# A nanobody against an MmcQ/YjbR family DNA-binding protein

The starting design is a 122-residue nanobody, modelled against a largely helical surface of an MmcQ/YjbR family DNA-binding protein from Enterobacterales.

Starting design: EVQLVESGGGVVQPGGSLRLSCAASGFTLSDNLMYWYRQAAGIERELIASIFKTGYIAYVDSVKGRFTISRDNSENTMYLQMNSLRAEDTGLYYCARTEFSLKRRLGFKFYWGQGTLVTVSS

Target: MTNSDLLTYCMSKPGAEQSVHSDWKATQIKSNGVLFAMVHEVKGRPAVSLKSTPALAELLREEHNDIFPSQHLNKSHWSTLYLDGSLKDSQIYYLVDASFDQIATVK

Modelled complex:
């Protein structure tokens, strides 16, 4: 999937707002002021940075070559993944939703 | 054993309504991130709606304002109320549970029902 496809999916989340972080050349997506996704490029490839528990992040990185620690965000909770690699769209959608769930509150 | 059973599909005219049900067993529905997907002939399954553990709900643009997802935790059942149906809504509708296992090397888990057919025709 492309950065545009991923951005559209992130913006479907309740309260999602986007802004550009010019220094990192990244689009930040926040819900109620809390970051859950950052869409950018790594080595010229489309990528997204997502939040998870440290336990999940460790297993994801161990089991998937396309998932690695975030360069800019807290490395224990934030992983970066390539959008054009071996991960299927349904797996990427799940990881976005898991990240949103980390910052979501009960309505 | 995890099971998901969709029901409530049928034939309806454009502009009509249907209510789909997803009965879950073998797990607690409200403890999980749950989805509605649909699949038209010759097309990959399309995510259309999600309900989060916290009760937050998200819709894709094509169904927003026409479809309403809900759940009844006492019945361990998720619903999709579909209003203002259109021909392009025709397809097989699935509820789904998706997760990543914390047990090593089991990876992503996708649990699907058998689907319920929705046909919108004049």
């Amino acid at each position: 999937m492309t950065n545009s496809d991923l951005l559209t999916y992130c913006m479907s989340k309740p309260g999602a707002e986007q802004s550009v972080h010019s220094d990192w050349k990244a689009t930040q997506i926040k819900s109620n002021g809390v970051l859950f996704a950052m869409v950018h490029e790594v080595k010229g490839r489309p990528a997204v940075s997502l939040k998870s528990t440290p336990a999940l992040a460790e297993l994801l990185r161990e089991e998937h070559n396309d998932i690695f620690p975030s360069q800019h965000l807290n490395k224990s909770h934030w992983s970066t993944l390539y959008l054009d690699g071996s991960l299927k769209d349904s797996q990427i959608y799940y990881l976005v939703d898991a990240s949103f769930d980390q910052i979501a509150t009960v309505k | 054993e995890v099971q998901l059973v969709e029901s409530g599909g049928g034939v309806v005219q454009p502009g009509g309504s249907l209510r789909l049900s997803c009965a879950a067993s073998g797990f607690t529905l409200s403890d999980n991130l749950m989805y509605w997907y649909r699949q038209a002939a010759g097309i990959e399954r399309e995510l259309i709606a999600s309900i989060f553990k916290t009760g937050y709900i998200a819709y894709v643009d094509s169904v927003k304002g026409r479809f309403t997802i809900s759940r009844d935790n006492s019945e361990n059942t998720m619903y999709l109320q579909m209003n203002s149906l259109r021909a392009e809504d025709t397809g097989l509708y699935y509820c789904a549970r998706t997760e990543f296992s914390l047990k090593r090397r089991l990876g992503f888990k996708f649990y699907w029902g058998q689907g319920t057919l929705v046909t919108v025709s004049s």

Numbering is sequential along each chain, without an antibody scheme. The structures and the effects of every change are inferred by computation, not measured.

In the binder's CDR1, L33 rests on target Y94 and D97, while Y35 hydrogen-bonds to that aspartate. In CDR2, F52 and Y56 cover the area around target F100, and K53 forms a salt bridge with target D101. CDR3 lays its own F100, L102 and F108 across a mostly hydrophobic patch that includes target L56, L59, H64 and Y94.

Each variant changes the binder and is compared with the incumbent, the best design so far.

## The CDR2 flank and the CDR3 aromatics

Should A58L go into the affinity-maturation round?

Prediction: No; it seems to undermine binding severely. Binder A58 only grazes target S12, K13 and P14, and with leucine the binder cannot be placed reliably. There may be too little room for a larger side chain.

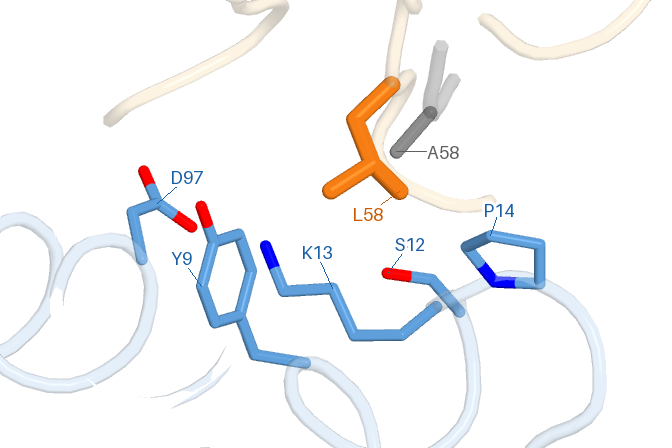
A58L near target S12, K13 and P14, with the old side chain gray, the new one orange and target residues blue. Here and below, any dashes link polar atoms that lie close in one sampled model; the text follows the consensus of the predictions, so the two can differ.

Where does F110L stand against the incumbent in binding the target?

Prediction: Behind it. Binder F110 lies against target S90 and Q91. The variant's pose is uncertain, but a flat ring may cover this stretch of helix better than a branched leucine.

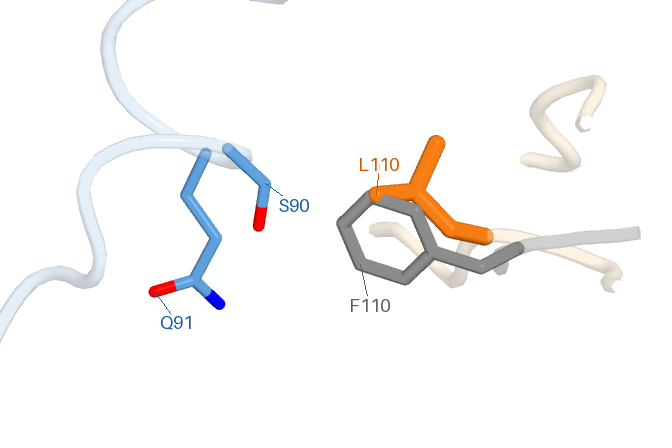
F110L beside target S90 and Q91.

Would you expect F108R to destabilise the complex?

Prediction: Yes, the complex is likely much less stable. Binder F108 nestles among target H64, Q91, Y94 and L95. No dependable pose emerges with arginine, whose charge is probably costly to bury there.

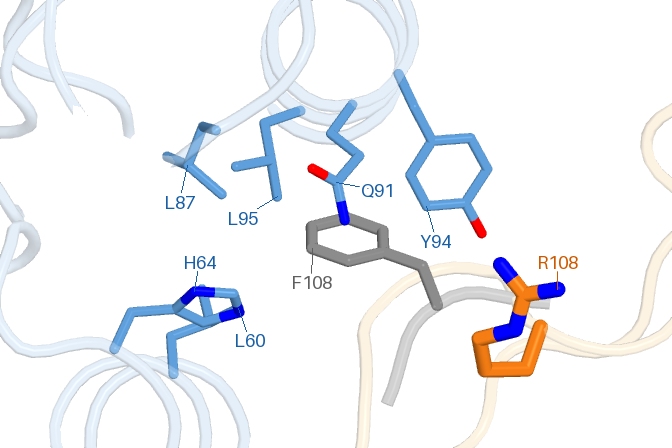
F108R among target H64, Q91, Y94 and L95.

## CDR1 against the helix

Is binding enhanced by L33K?

Prediction: No, greatly diminished. Leucine contacts target Y94 and D97, whereas the lysine variant has no trustworthy placement. Despite the nearby aspartate, this site seems to prefer nonpolar packing to a positive charge.

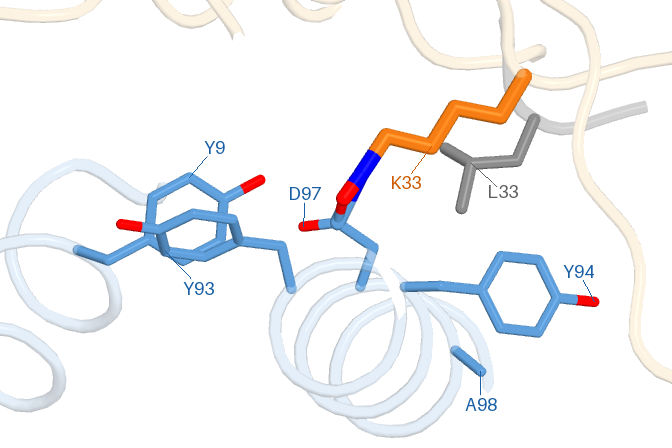
L33K near target Y94, D97 and A98.

Where does L33I land relative to the incumbent?

Prediction: Above it, and the change is kept. Isoleucine stays on target D97 and trades Y94 for D101. Binder K53 also gains packing against target D101, and binder F108 reaches target L87. Branching nearer the backbone may seat the binder more snugly.

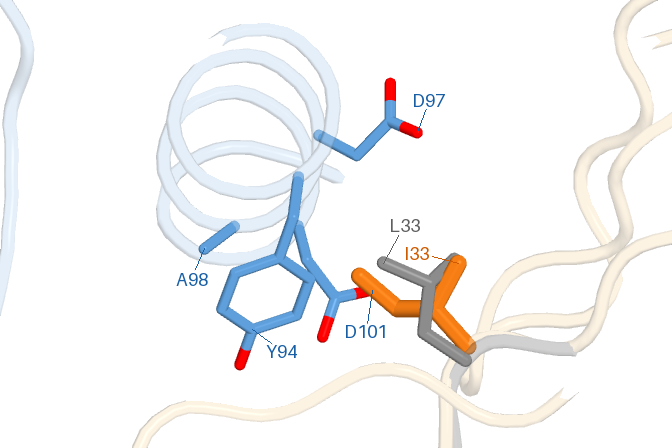
L33I near target Y94, D97 and D101.

## The margins of CDR3

Should K103R go into affinity maturation?

Prediction: Optional; binding seems unaffected. Neither lysine nor arginine makes lasting contact with the target, which probably explains the tie. The incumbent keeps K103.

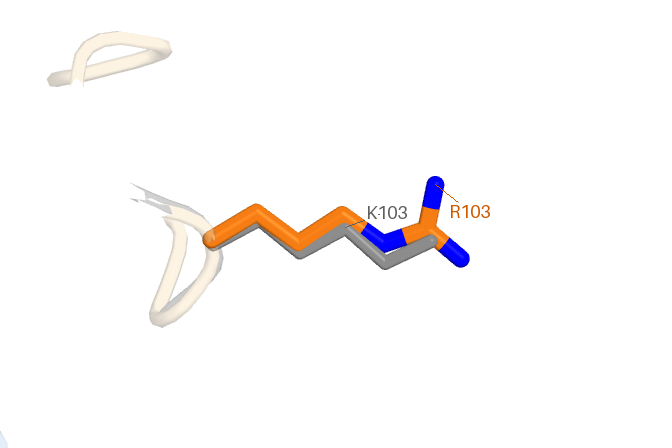
K103R, with no target residue near enough to draw.

How does F110Y compare with the incumbent in binding?

Prediction: About level, so F110 stays. Tyrosine exchanges packing on target S90 and Q91 for a hydrogen bond to Q91, while binder F108 loses target L87. The gain and losses may cancel.

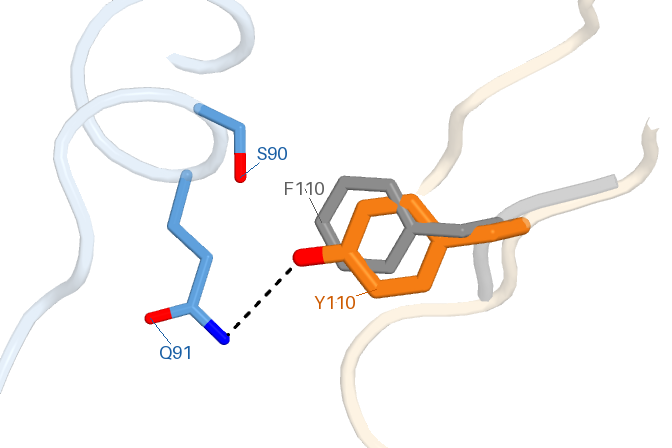
F110Y beside target S90 and Q91.

## Hydroxyl groups in CDR2 and CDR1

Would you expect T54A to destabilise the complex?

Prediction: No, the complex is likely stabilised, and T54A joins L33I in the incumbent. Threonine presses on target A104, T105 and V106, whereas alanine merely brushes D101, A104 and T105. Reduced contact does not itself explain the gain, though a smaller residue might let CDR2 settle more easily.

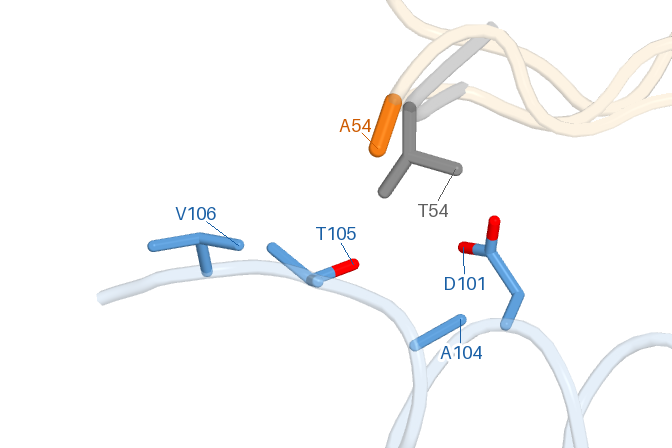
T54A near target D101, A104, T105 and V106.

Is binding enhanced by Y35F?

Prediction: No, sharply diminished. Without its hydroxyl, the ring loses its hydrogen bond and packing with target D97 and leans on target Y94. In CDR3, F100 and F108 lose target H64, and L102 loses target L56. The hydrogen bond thus appears to help position the wider interface.

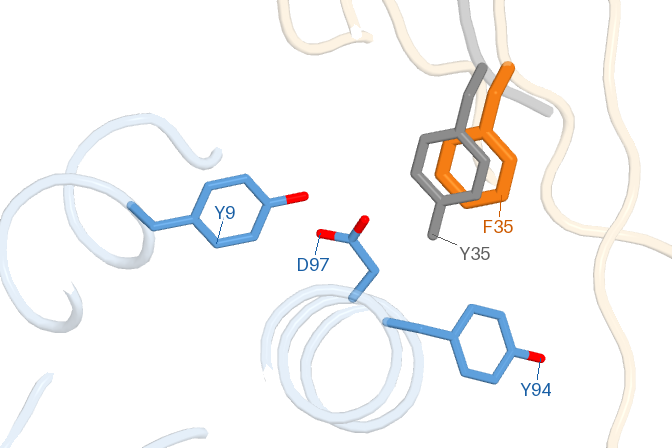
Y35F near target Y9, Y94 and D97.

## The periphery of CDR3 and CDR2

Where does K103R land now that the incumbent carries A54?

Prediction: On par, and it is not adopted. Both side chains are positively charged, and again neither engages the target consistently.

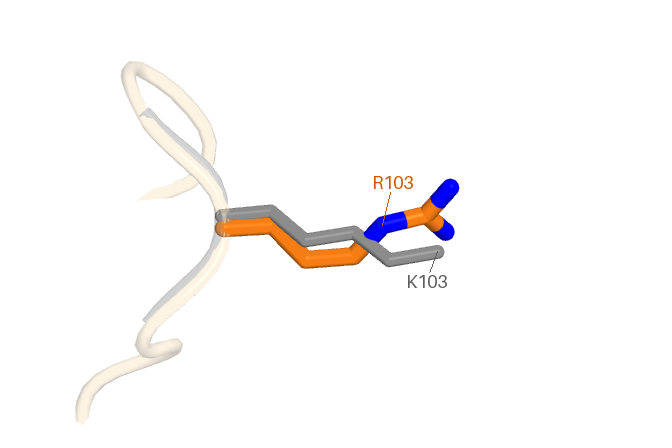
K103R, with no target residue in drawing range.

Should I57T go into affinity maturation?

Prediction: Yes; it seems to boost binding, and this variant becomes the incumbent. Threonine is smaller and more polar than isoleucine, but both only skim target P14, so the contacts leave the gain unexplained.

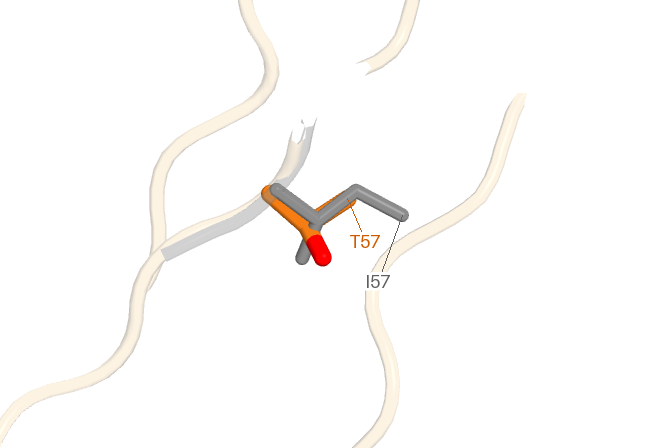
I57T, with no target residue close enough to show.

Where does T57V stand against the incumbent in binding?

Prediction: Roughly level, so T57 remains. Valine has much the same shape and the same faint contact with target P14. This suggests that being smaller than isoleucine matters more than having a hydroxyl.

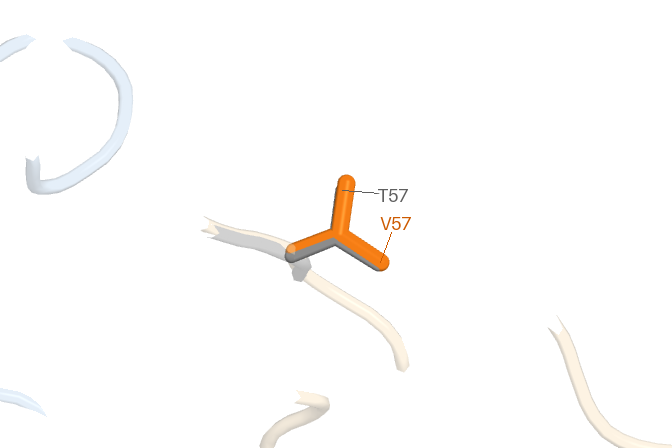
T57V, shown without target residues.

## The packing surfaces of CDR3 and CDR2

Would you expect the binder change F100L to destabilise the complex?

Prediction: Yes, the complex is likely destabilised. Phenylalanine spans target L56, L59, L60 and H64, while leucine meets L56 and Y94. Binder R104 loses its salt bridge to target E62, binder R105 its backbone hydrogen bond to target E63, and binder F108 its contact with target H64. The broad ring probably braces CDR3.

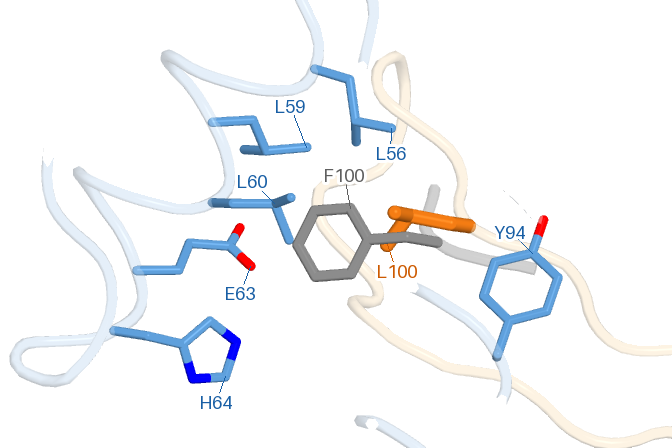
Binder F100L among target L56, L59, L60, H64 and Y94.

Is binding enhanced by Y56L?

Prediction: No, essentially unaltered, and Y56 is retained. Leucine preserves the packing on target P14, F100 and A104, adds K107, and gives up a hydrogen bond to the backbone of target T105. Hydrophobic coverage seems to be this position's main job.

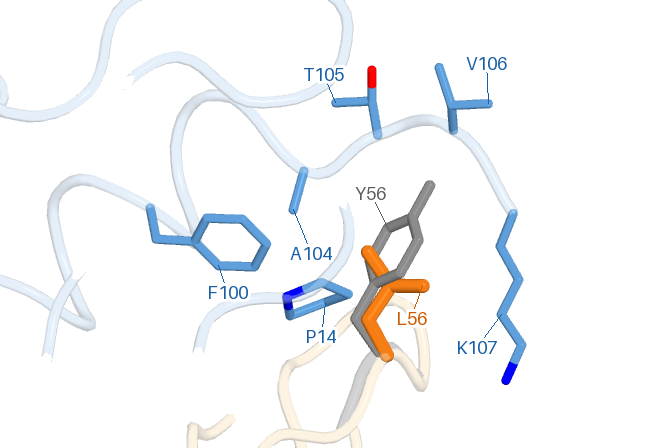
Y56L near target P14, F100, A104, T105 and K107.

Where does A58Y land relative to the incumbent?

Prediction: Far below it. Alanine by now sits against target K13, whereas tyrosine lies on target Y9 and S12. Together with A58L, this suggests that bulk fits poorly here even when it finds other contacts.

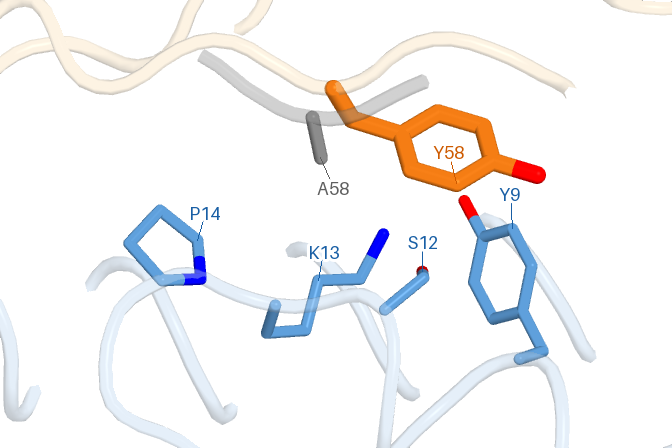
A58Y near target Y9, S12, K13 and P14.

## CDR2 opposite target D101

Should K53Y go into affinity maturation?

Prediction: No; it seems to undermine binding badly. Lysine holds target D101 through a salt bridge, a backbone hydrogen bond and packing, but tyrosine hardly reaches it. Binder I33 also loses D101, and binder R105 its bond to target E63. New contacts from binder L47 to target Y93 and binder F108 to target L60 apparently cannot compensate.

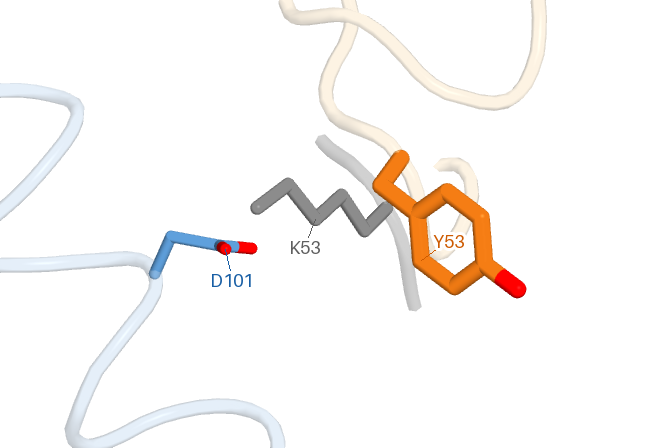
K53Y beside target D101.

How does K53T compare with the incumbent in binding?

Prediction: Ahead of it, and the change is kept. Threonine retains the backbone hydrogen bond and packing with target D101, and replaces the salt bridge with a side-chain hydrogen bond. Set beside K53Y, this suggests that a close polar fit matters more than positive charge.

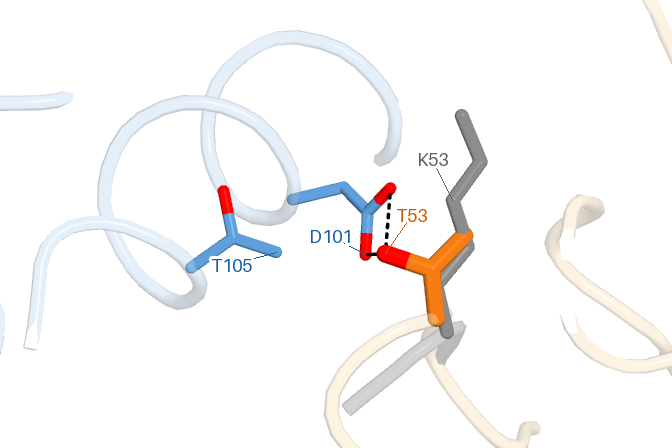
K53T near target D101 and T105.

## CDR3 on the leucine patch

With T53 in place, would you expect binder F100L to destabilise the complex?

Prediction: Yes, it likely does. Leucine again keeps target L56 and picks up Y94 while giving up L59, L60 and H64. Binder R104 parts from target E62, and binder F108 from target H64. The CDR2 change does not appear to make the ring dispensable.

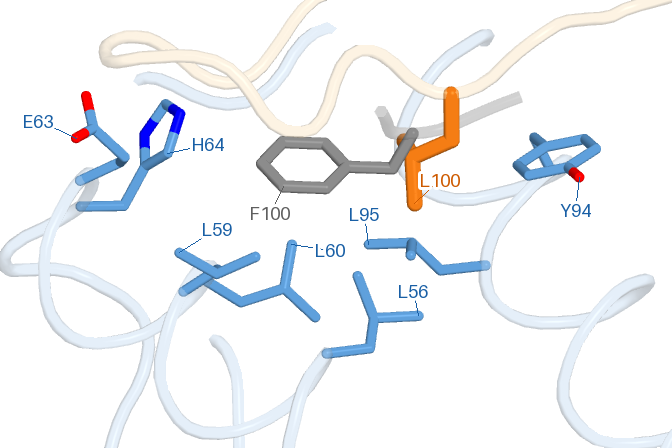
Binder F100L near target L56, L59, L60, H64, Y94 and L95.

## The whole interface

The best design carries L33I, K53T, T54A and I57T. Its interface is modelled with confidence, and it is predicted to bind far better than the starting design.

Final design: EVQLVESGGGVVQPGGSLRLSCAASGFTLSDNIMYWYRQAAGIERELIASIFTAGYTAYVDSVKGRFTISRDNSENTMYLQMNSLRAEDTGLYYCARTEFSLKRRLGFKFYWGQGTLVTVSS

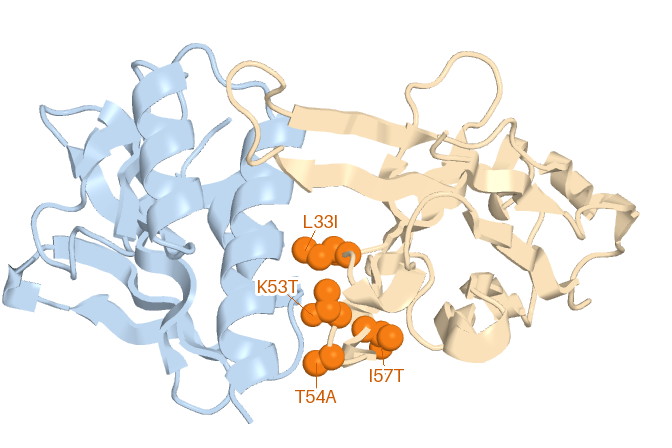
The final complex, with the target pale blue, the binder pale orange and side chains that differ from the start as orange spheres.

The predictions favor a binder that pairs aromatic packing with well-placed hydrogen bonds. In CDR3 they favor phenylalanine at 100 for the target's leucine patch, phenylalanine at 108 for the area around target H64 and Y94, and either phenylalanine or tyrosine at 110. Target D97 and D101 are best met by the hydroxyls of binder Y35 and T53, with nonpolar I33 alongside.

Elsewhere in CDR2, they favor small residues: alanine at 54 and 58, and threonine or valine at 57. Binder position 56 accepts tyrosine or leucine, and 103 lysine or arginine. The predictions argue against bulk at 58, lysine at 33, arginine at 108, tyrosine at 53, leucine at 100 or 110, and removing the hydroxyl at 35.